# An antibody Fv against a Streptomyces DUF1918 protein

The starting design was an antibody Fv that lay along an exposed strand of its target, a DUF1918 domain-containing protein from Streptomyces sp. Act143.

Target sequence: MEIMRAQLGDVLVVESPTTGVTKRDGEIVGLHHEDGTPPYDVYWSDTDRVTLVFPGPDAHIRHVAHGQGMPAGEGGASGTN

Starting Fv: VH: QVQLVQSGAEVKKPGSSVKVSCKASGGKLSRFDISWVRQAPGQGLEWMGWIDPLSGKTNYAQKFQGRVIITADESSNTAYMELNSLKSEDTAVYYCAKQVLIDYGYDDEDEATVQDIWGQGTMVTVSS VL: DIVLTQTPLSLPVSLGDQASISCRSSQSSLNSDGDYALHWYLQKPGQSPKLLIYKGSYRESGVPDRFSGSGSGTDFTLKISRVEAEDLGVYFCSQGAKSVDITFGAGTKLELK

Predicted structure:
């Protein structure tokens, strides 16, 4: 299992383990570690609340591109952002 | 970063009421719960209650049930704690604290909480 | 209500000492994921409490790694590997959930000998 890493503004996506359908998603609005590992402060669109989240195995990060240029050596990230 | 700023110190007579304000900045009050905790001089911390500002739901410690009213006003981004029928034993510093729900990303029933950011405190002195 | 019993109530130290503070819960605080809903705060003189350790062992952002939390079942410990002057004050353990009233231990005053 790869180590989960996120940046502010990324999306935490929680999926059904059997269907793959998104059950919830939330915006990363706070980081607790400089390397972007969990836990996160997450704003949840379904409840309109910010919680402190320790993501489970059915969660992943959807990275979101920002207006800043990509760092050198990391600019090859997928364009789905 | 969220900050909580409380109203100034108050001197009250026995039998009166006090209302302490707690204004949030750097974040919307409706995004988290607010807990109220007091500390009598030289004593430990005593939880009084919390409010979910989005729904208006409250939970009060049994000791304060019937005497405490916790409210929130989303338009001013401010929570309030009112304590009625004051006695000398109510002399304390009153704190508001941002109460964070610990979530695991799926439907679970365990909703542990922690108070991560505290206001500066409001001294309330009750004396004749 | 869950009662938290802290020992000792006063802990005199010299700078550079190791320090150990105990918190015993009247009921297990183990949640469904095997983590504990027990937290540690430091209140320095004249200040508000500040979160140090949450969920038994996780350090809050900005807390030095000389602070560590551990425990299982009902017995929890906060350790400071090398006490510095900025660490002096009163340490409180706490627990809570939306379904359970929030409680605090009575506090442990860490002070110079």
């Amino acid at each position: 299992m790869e180590i989960m890493r996120a940046q502010l503004g990324d999306v935490l996506v929680v999926e059904s383990p059997t269907t793959g359908v998104t059950k919830r998603d939330g915006e990363i609005v706070g980081l607790h570690h400089e390397d972007g590992t969990p836990p996160y402060d997450v704003y949840w669109s379904d409840t309109d609340r910010v919680t402190l989240v320790f993501p489970g195995p059915d969660a992943h990060i959807r990275h979101v591109a920002h207006g800043q240029g990509m760092p050198a050596g990391e600019g090859g990230a997928s364009g789905t952002n | 970063q969220v900050q909580l700023v409380q109203s100034g110190a108050e001197v009250k007579k026995p039998g009166s009421s006090v209302k302490v304000s707690c204004k949030a900045s750097g974040g919307k009050l409706s995004r988290f719960d607010i807990s109220w905790v007091r500390q009598a001089p030289g004593q430990g911390l005593e939880w009084m209650g919390w409010i979910d500002p989005l729904s208006g739901k409250t939970n009060y410690a049994q000791k304060f049930q019937g005497r405490v009213i916790i409210t929130a006003d989303e338009s001013s981004n401010t929570a309030y704690m009112e304590l009625n029928s004051l006695k000398s034993e109510d002399t304390a510093v009153y704190y508001c604290a941002k109460q964070v729900l610990i979530d695991y990303g799926y439907d679970d029933e365990d909703e542990a909480t922690v108070q991560d950011i505290w206001g500066q405190g409001t001294m309330v002195t009750v004396s004749s | 209500d869950i009662v938290l019993t802290q020992t000792p109530l006063s802990l005199p130290v010299s700078l550079g000492d190791q320090a150990s503070i105990s918190c015993r819960s009247s009921q297990s605080s183990l949640n469904s994921d095997g983590d504990y809903a027990l937290h540690w705060y430091l209140q320095k003189p004249g200040q508000s409490p500040k979160l140090l350790i949450y969920k038994g062992s996780y350090r809050e952002s900005g807390v030095p790694d000389r602070f560590s939390g551990s425990g299982s079942g009902t017995d929890f410990t906060l350790k400071i590997s090398r006490v510095e002057a900025e660490d002096l004050g009163v340490y409180f353990c706490s627990q809570g959930a939306k379904s359970v009233d929030i409680t605090f231990g009575a506090g442990t005053k860490l002070e110079l000998k």

Binder residues are marked heavy or light and numbered sequentially along each chain, not by an antibody convention. All structures and effects on binding described here are computed estimates, and none was measured.

In the starting model, heavy Leu101 and Asp103 of CDR-H3 paired through backbone hydrogen bonds with target Leu52 and Phe54. Heavy Arg31 of CDR-H1 did the same with target Val50, while its side chain formed a salt bridge with target Asp48. Heavy Asp33 and Asp52 formed salt bridges with target Arg49. Target Phe54 was surrounded by heavy Ile102 and Tyr104 and by light Tyr54, Lys55 and Tyr58.

Each mutation was made in the best design so far, called the working design, and judged against it.

## Along the target strand

The first design, heavy Y104L, replaced a tyrosine that rested against target Phe54. Predicted binding was weaker. The leucine only grazed target Val53 through Gly56, and new light-chain contacts with target Pro39 and His32 did not compensate. A broad aromatic ring probably covers Phe54 better than a short, branched side chain can.

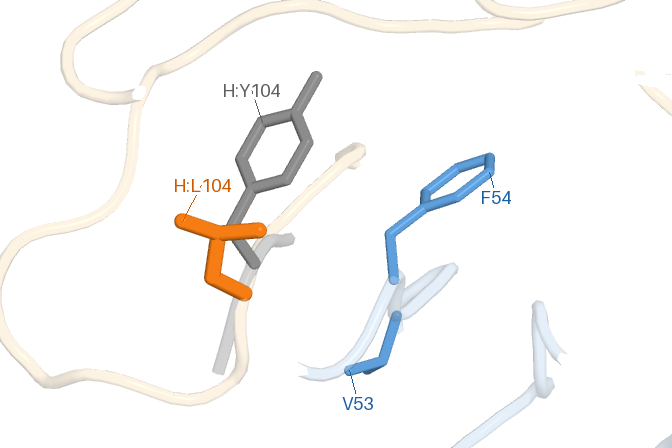
Heavy Y104L beside target Val53 and Phe54, with the old side chain in gray, the new one in orange and target residues in blue. These views use one predicted model apiece and draw its polar contacts as dashes; the text counts only contacts that most of the models share.

Heavy V100L lengthened a side chain that touched target Leu52. The calculation showed little preference, and valine stayed. Leucine reached target Val50 as well as Leu52, but heavy Arg31 lost its hydrogen bond to the backbone of target Asp48, and heavy Asp116 came near the like-charged target Asp41. Small gains and losses may have canceled.

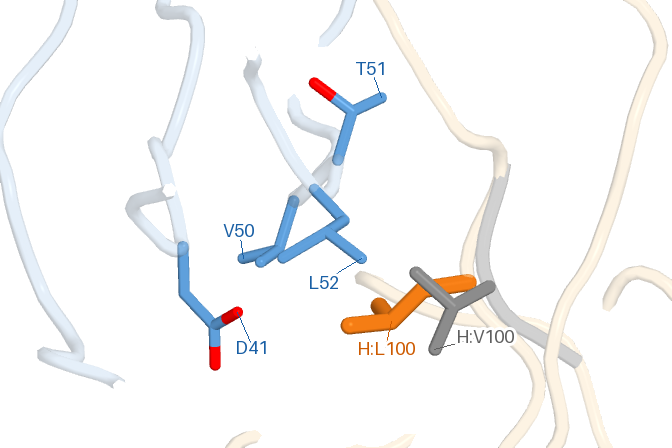
Heavy V100L with target Asp41, Val50, Thr51 and Leu52.

In CDR-H2, heavy D52A removed a carboxylate that was paired with target Arg49. Predicted binding was essentially unchanged, and the mutation was not kept. Alanine scarcely reached the arginine, but heavy Asp33 still held it, and the positive charge of light Lys98 was no longer close by. The Asp52 salt bridge therefore seemed dispensable in this setting.

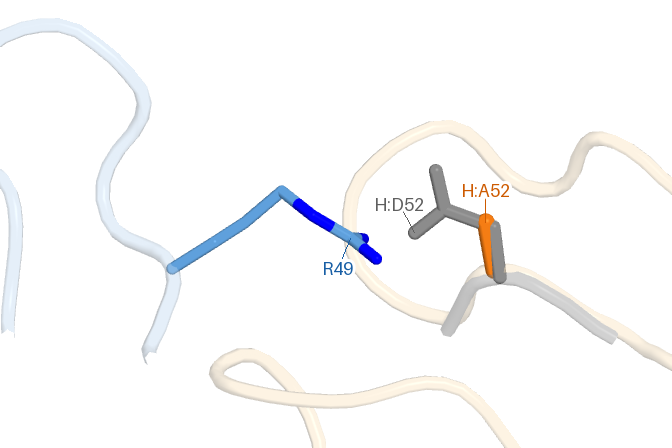
Heavy D52A beside target Arg49.

## The CDR-H3 loop and the neighboring light chain

Heavy Asp107 had no lasting contact with the target, and the next design changed it to proline (D107P). The calculation favored this mutation, and it entered the working design. The proline lay against target Arg24 and heavy Ile102 gained contact with target Leu52, although heavy Arg31 lost its hydrogen bond to the Asp48 backbone. Proline restricts backbone rotation, so it may have steadied the loop in a shape that suited the target.

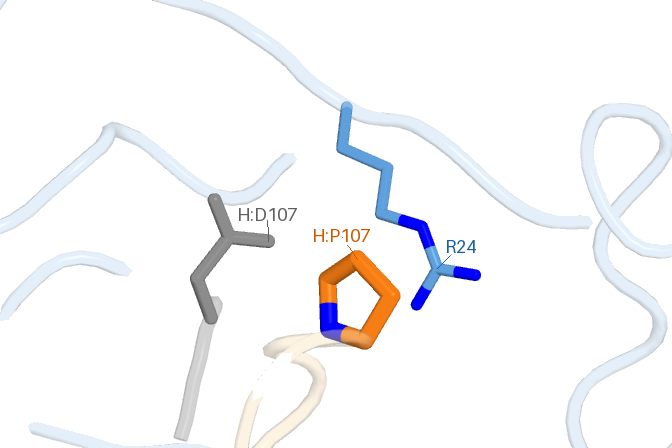
Heavy D107P near target Arg24, with the old binder superimposed on the new pose.

Heavy V100R put a long, charged side chain in place of the valine next to target Leu52. This made no appreciable difference to predicted binding, so valine again remained. Arginine still touched Leu52, presumably through its hydrocarbon stem, while heavy Arg31 lost its salt bridge to target Asp48. Together with the leucine result, this suggested that position 100 had room for varied side chains.

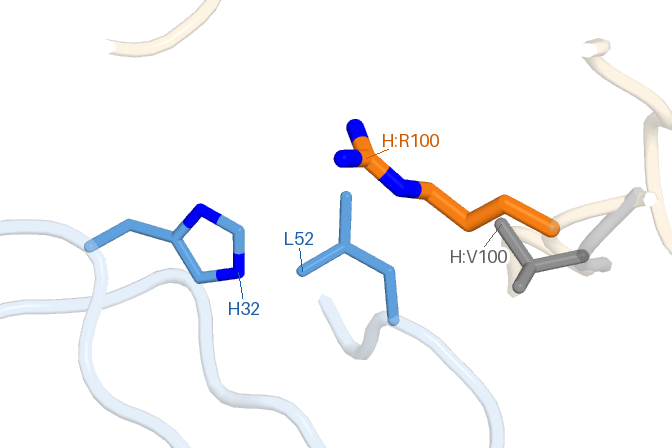
Heavy V100R with target His32 and Leu52.

Light Y54W enlarged a framework residue that contacted both Leu52 and Phe54 of the target. The design was strongly disfavored by the calculation. Tryptophan kept Leu52 and reached target Pro39, but it lost Phe54, as did heavy Ile102 and light Lys55. The larger ring apparently disrupted the whole cluster around Phe54, which shows how one substitution can cost its neighbors their contacts.

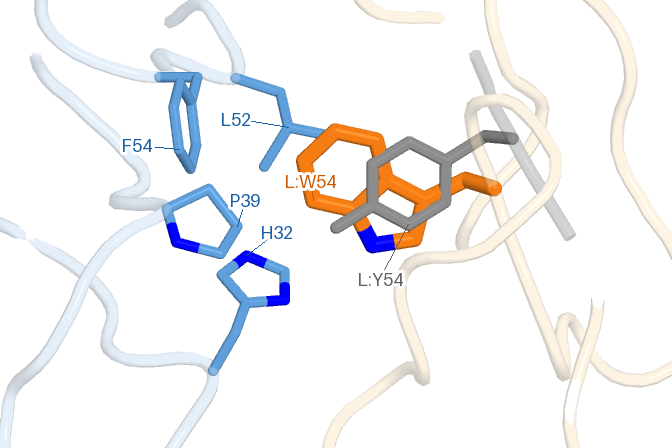
Light Y54W among target His32, Pro39, Leu52 and Phe54.

At the rim of the interface, light S61T added a methyl group to a CDR-L2 serine that brushed target His32. Predicted binding stayed level, and the serine was retained. Threonine made the same marginal contact, probably too far out for the methyl group to matter.

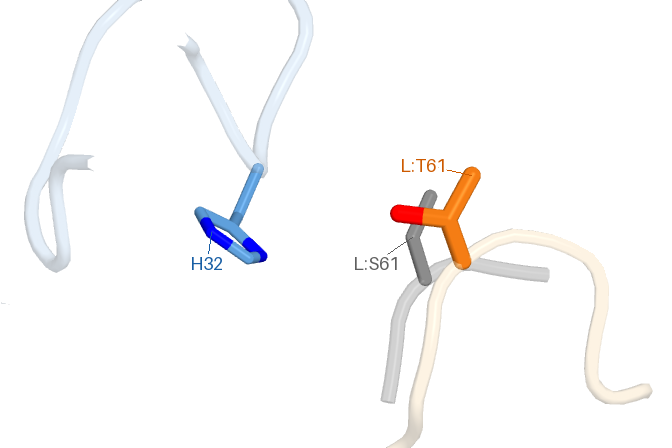
Light S61T near target His32.

The next mutation was heavy Y106K. In the working design, this tyrosine lay against target Val14 and Pro17 and hydrogen-bonded to the backbone of target Glu15. Predicted binding became much weaker. Lysine found no steady partner, heavy Gly105 lost a backbone hydrogen bond to target Arg24, and heavy Ile102 lost contact with target Leu52. Heavy Asp103 gained a salt bridge to Arg24 and contact with target Val53, but these did not make up the loss. The tyrosine had probably anchored this part of the loop on a nonpolar patch that was ill suited to a flexible, charged side chain.

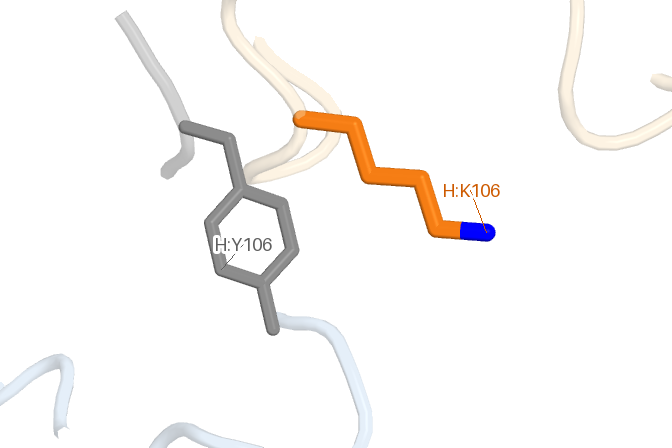
Heavy Y106K, with the old binder superimposed on the new pose and no target residue close enough to be drawn.

## CDR-H1 and CDR-H3 around target residues 48 to 54

Heavy F32Y added a hydroxyl group to a CDR-H1 ring that made only glancing contact with target Arg49. Predicted binding was stronger, and the mutation joined D107P in the working design. The tyrosine settled against target Val50. No new hydrogen bond to the target appeared, so the gain may have come from a better seating of the ring against the strand.

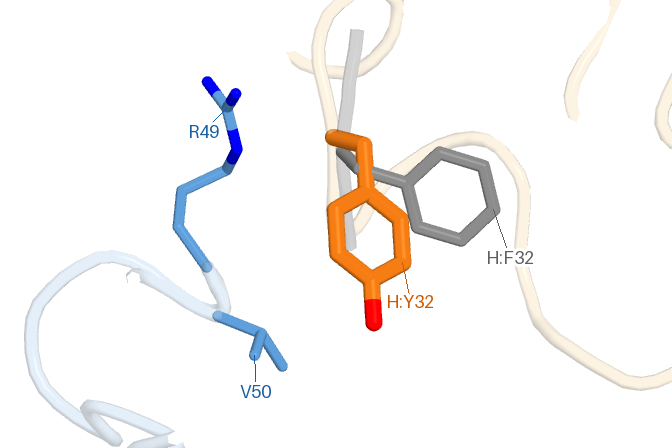
Heavy F32Y beside target Arg49 and Val50.

Heavy L101I moved the branch point of a residue that touched target Thr51 and paired through its backbone with target Leu52. The calculation rated the two designs about equally, and leucine was left in place. Isoleucine preserved both interactions, which suggested that the exact shape of this side chain mattered little.

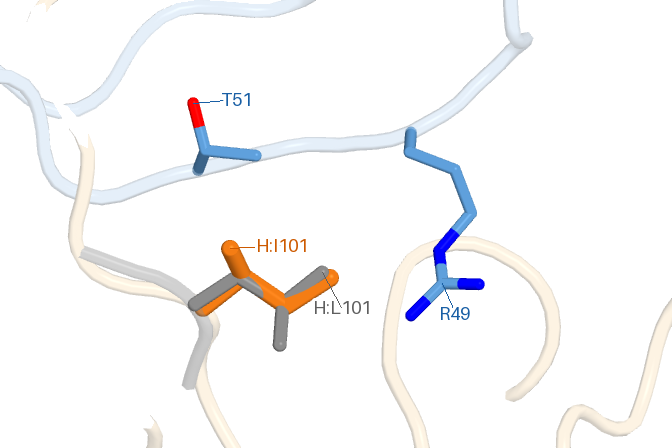
Heavy L101I with target Arg49 and Thr51.

Heavy E111P introduced another proline into CDR-H3, replacing a glutamate with no steady target contact. This design was disfavored. The proline did not engage the target either, while heavy Ile102 lost contact with target Leu52 and heavy Asp103 gained contact with target Val53. The effect was probably indirect, through the shape of the loop. The benefit of proline at position 107 did not extend to this site.

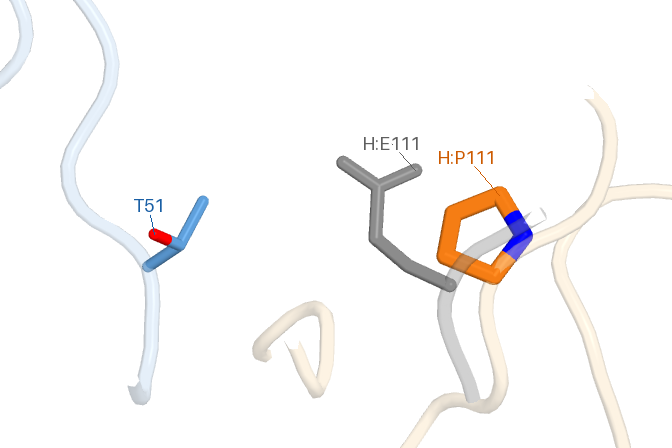
Heavy E111P, shown with target Thr51.

With heavy L101A, the side chain lying against target Thr51 was cut back to a methyl group. Predicted binding hardly moved, and the working design stayed as it was. The Thr51 contact disappeared, but the backbone pairing with target Leu52 survived. Since leucine, isoleucine and alanine all fared alike, this position appeared to contribute mainly through its backbone.

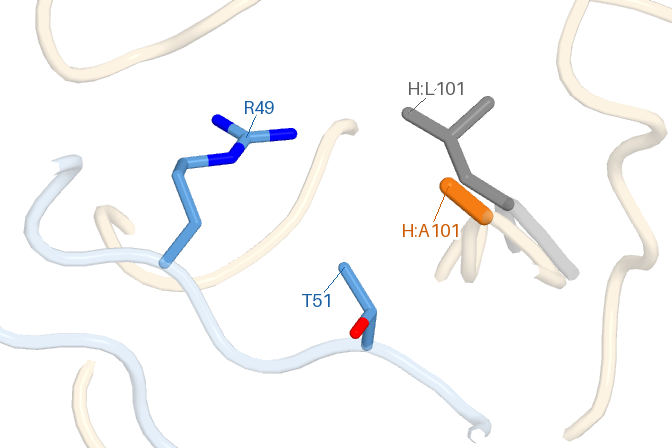
Heavy L101A with target Arg49 and Thr51.

Heavy D33N exchanged a carboxylate, salt-bridged to target Arg49, for an amide of nearly the same shape. The result was weaker predicted binding. Asparagine still hydrogen-bonded to the arginine, so the missing charge was the likely cause. Comparison with heavy D52A suggested that aspartates facing the same arginine need not be equally important.

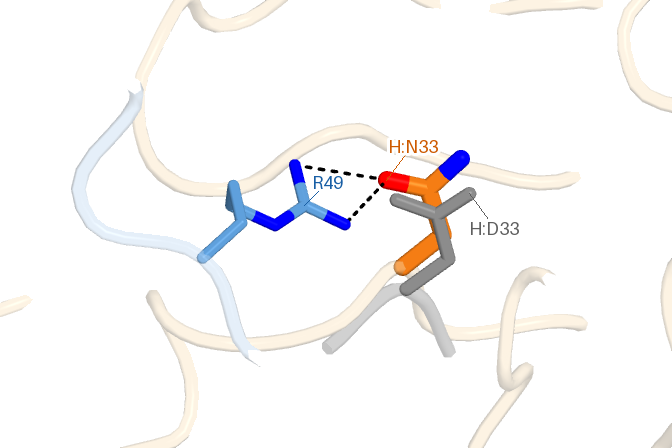
Heavy D33N beside target Arg49.

Heavy I102T put a smaller, polar residue where isoleucine met target Leu52 and Phe54. The calculation disfavored it by a wide margin. Threonine still touched both residues, and heavy Tyr106 gained contact with target Pro17, so the contacts alone did not explain the drop. A plausible reason is that threonine buried less nonpolar surface and brought a hydroxyl group into a hydrophobic cluster.

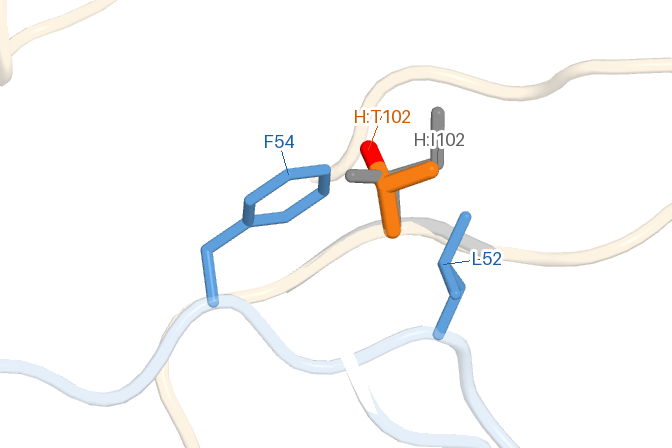
Heavy I102T against target Leu52 and Phe54.

Heavy S30T altered a CDR-H1 serine at the fringe of target Asp48 and Arg49. The calculation was indifferent to the change, which was not adopted. Threonine approached the same residues just as loosely, as might be expected at an exposed edge.

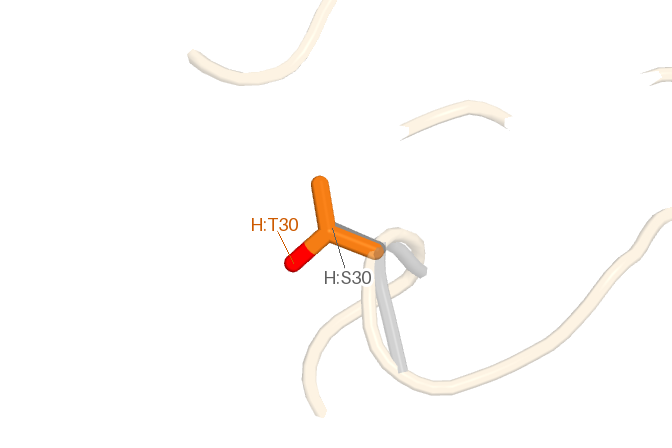
Heavy S30T, with the old binder superimposed on the new pose and no target residue close enough to be drawn.

## What the target asks of a binder

The best design overall carried heavy F32Y+D107P. Its predicted binding was much stronger than that of the starting Fv, and its interface was modeled with confidence.

Final Fv: VH: QVQLVQSGAEVKKPGSSVKVSCKASGGKLSRYDISWVRQAPGQGLEWMGWIDPLSGKTNYAQKFQGRVIITADESSNTAYMELNSLKSEDTAVYYCAKQVLIDYGYPDEDEATVQDIWGQGTMVTVSS VL: DIVLTQTPLSLPVSLGDQASISCRSSQSSLNSDGDYALHWYLQKPGQSPKLLIYKGSYRESGVPDRFSGSGSGTDFTLKISRVEAEDLGVYFCSQGAKSVDITFGAGTKLELK

In this model, heavy Tyr106 lay against target Val14 and Asp58 and hydrogen-bonded to Asp58, so its partners had partly shifted. Heavy Pro107 no longer showed a steady target contact, consistent with a role in shaping the loop.

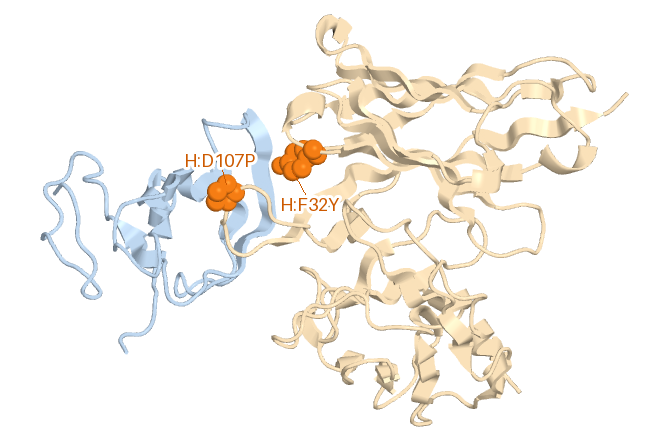
The final complex, with the target in pale blue, the binder in pale orange and the side chains that differ from the start as orange spheres.

The predictions favored a binder that paired its backbone with target Val50, Leu52 and Phe54, here through heavy residues 31, 101 and 103, and enclosed Leu52 and Phe54 in a closely fitted hydrophobic cluster. That cluster did best with isoleucine at heavy 102 and tyrosines at heavy 104 and light 54. Elsewhere, the calculation preferred a negative charge at heavy 33 facing target Arg49, tyrosine at heavy 32 against target Val50, tyrosine at heavy 106 over target Val14, and proline at heavy 107.

Heavy positions 30, 52, 100 and 101 and light position 61 tolerated the substitutions tried, without clear gain. The changes to avoid, according to the predictions, were a polar residue at heavy 102, extra bulk at light 54, loss of the aromatic ring at heavy 104 or 106, loss of the charge at heavy 33, and proline at heavy 111.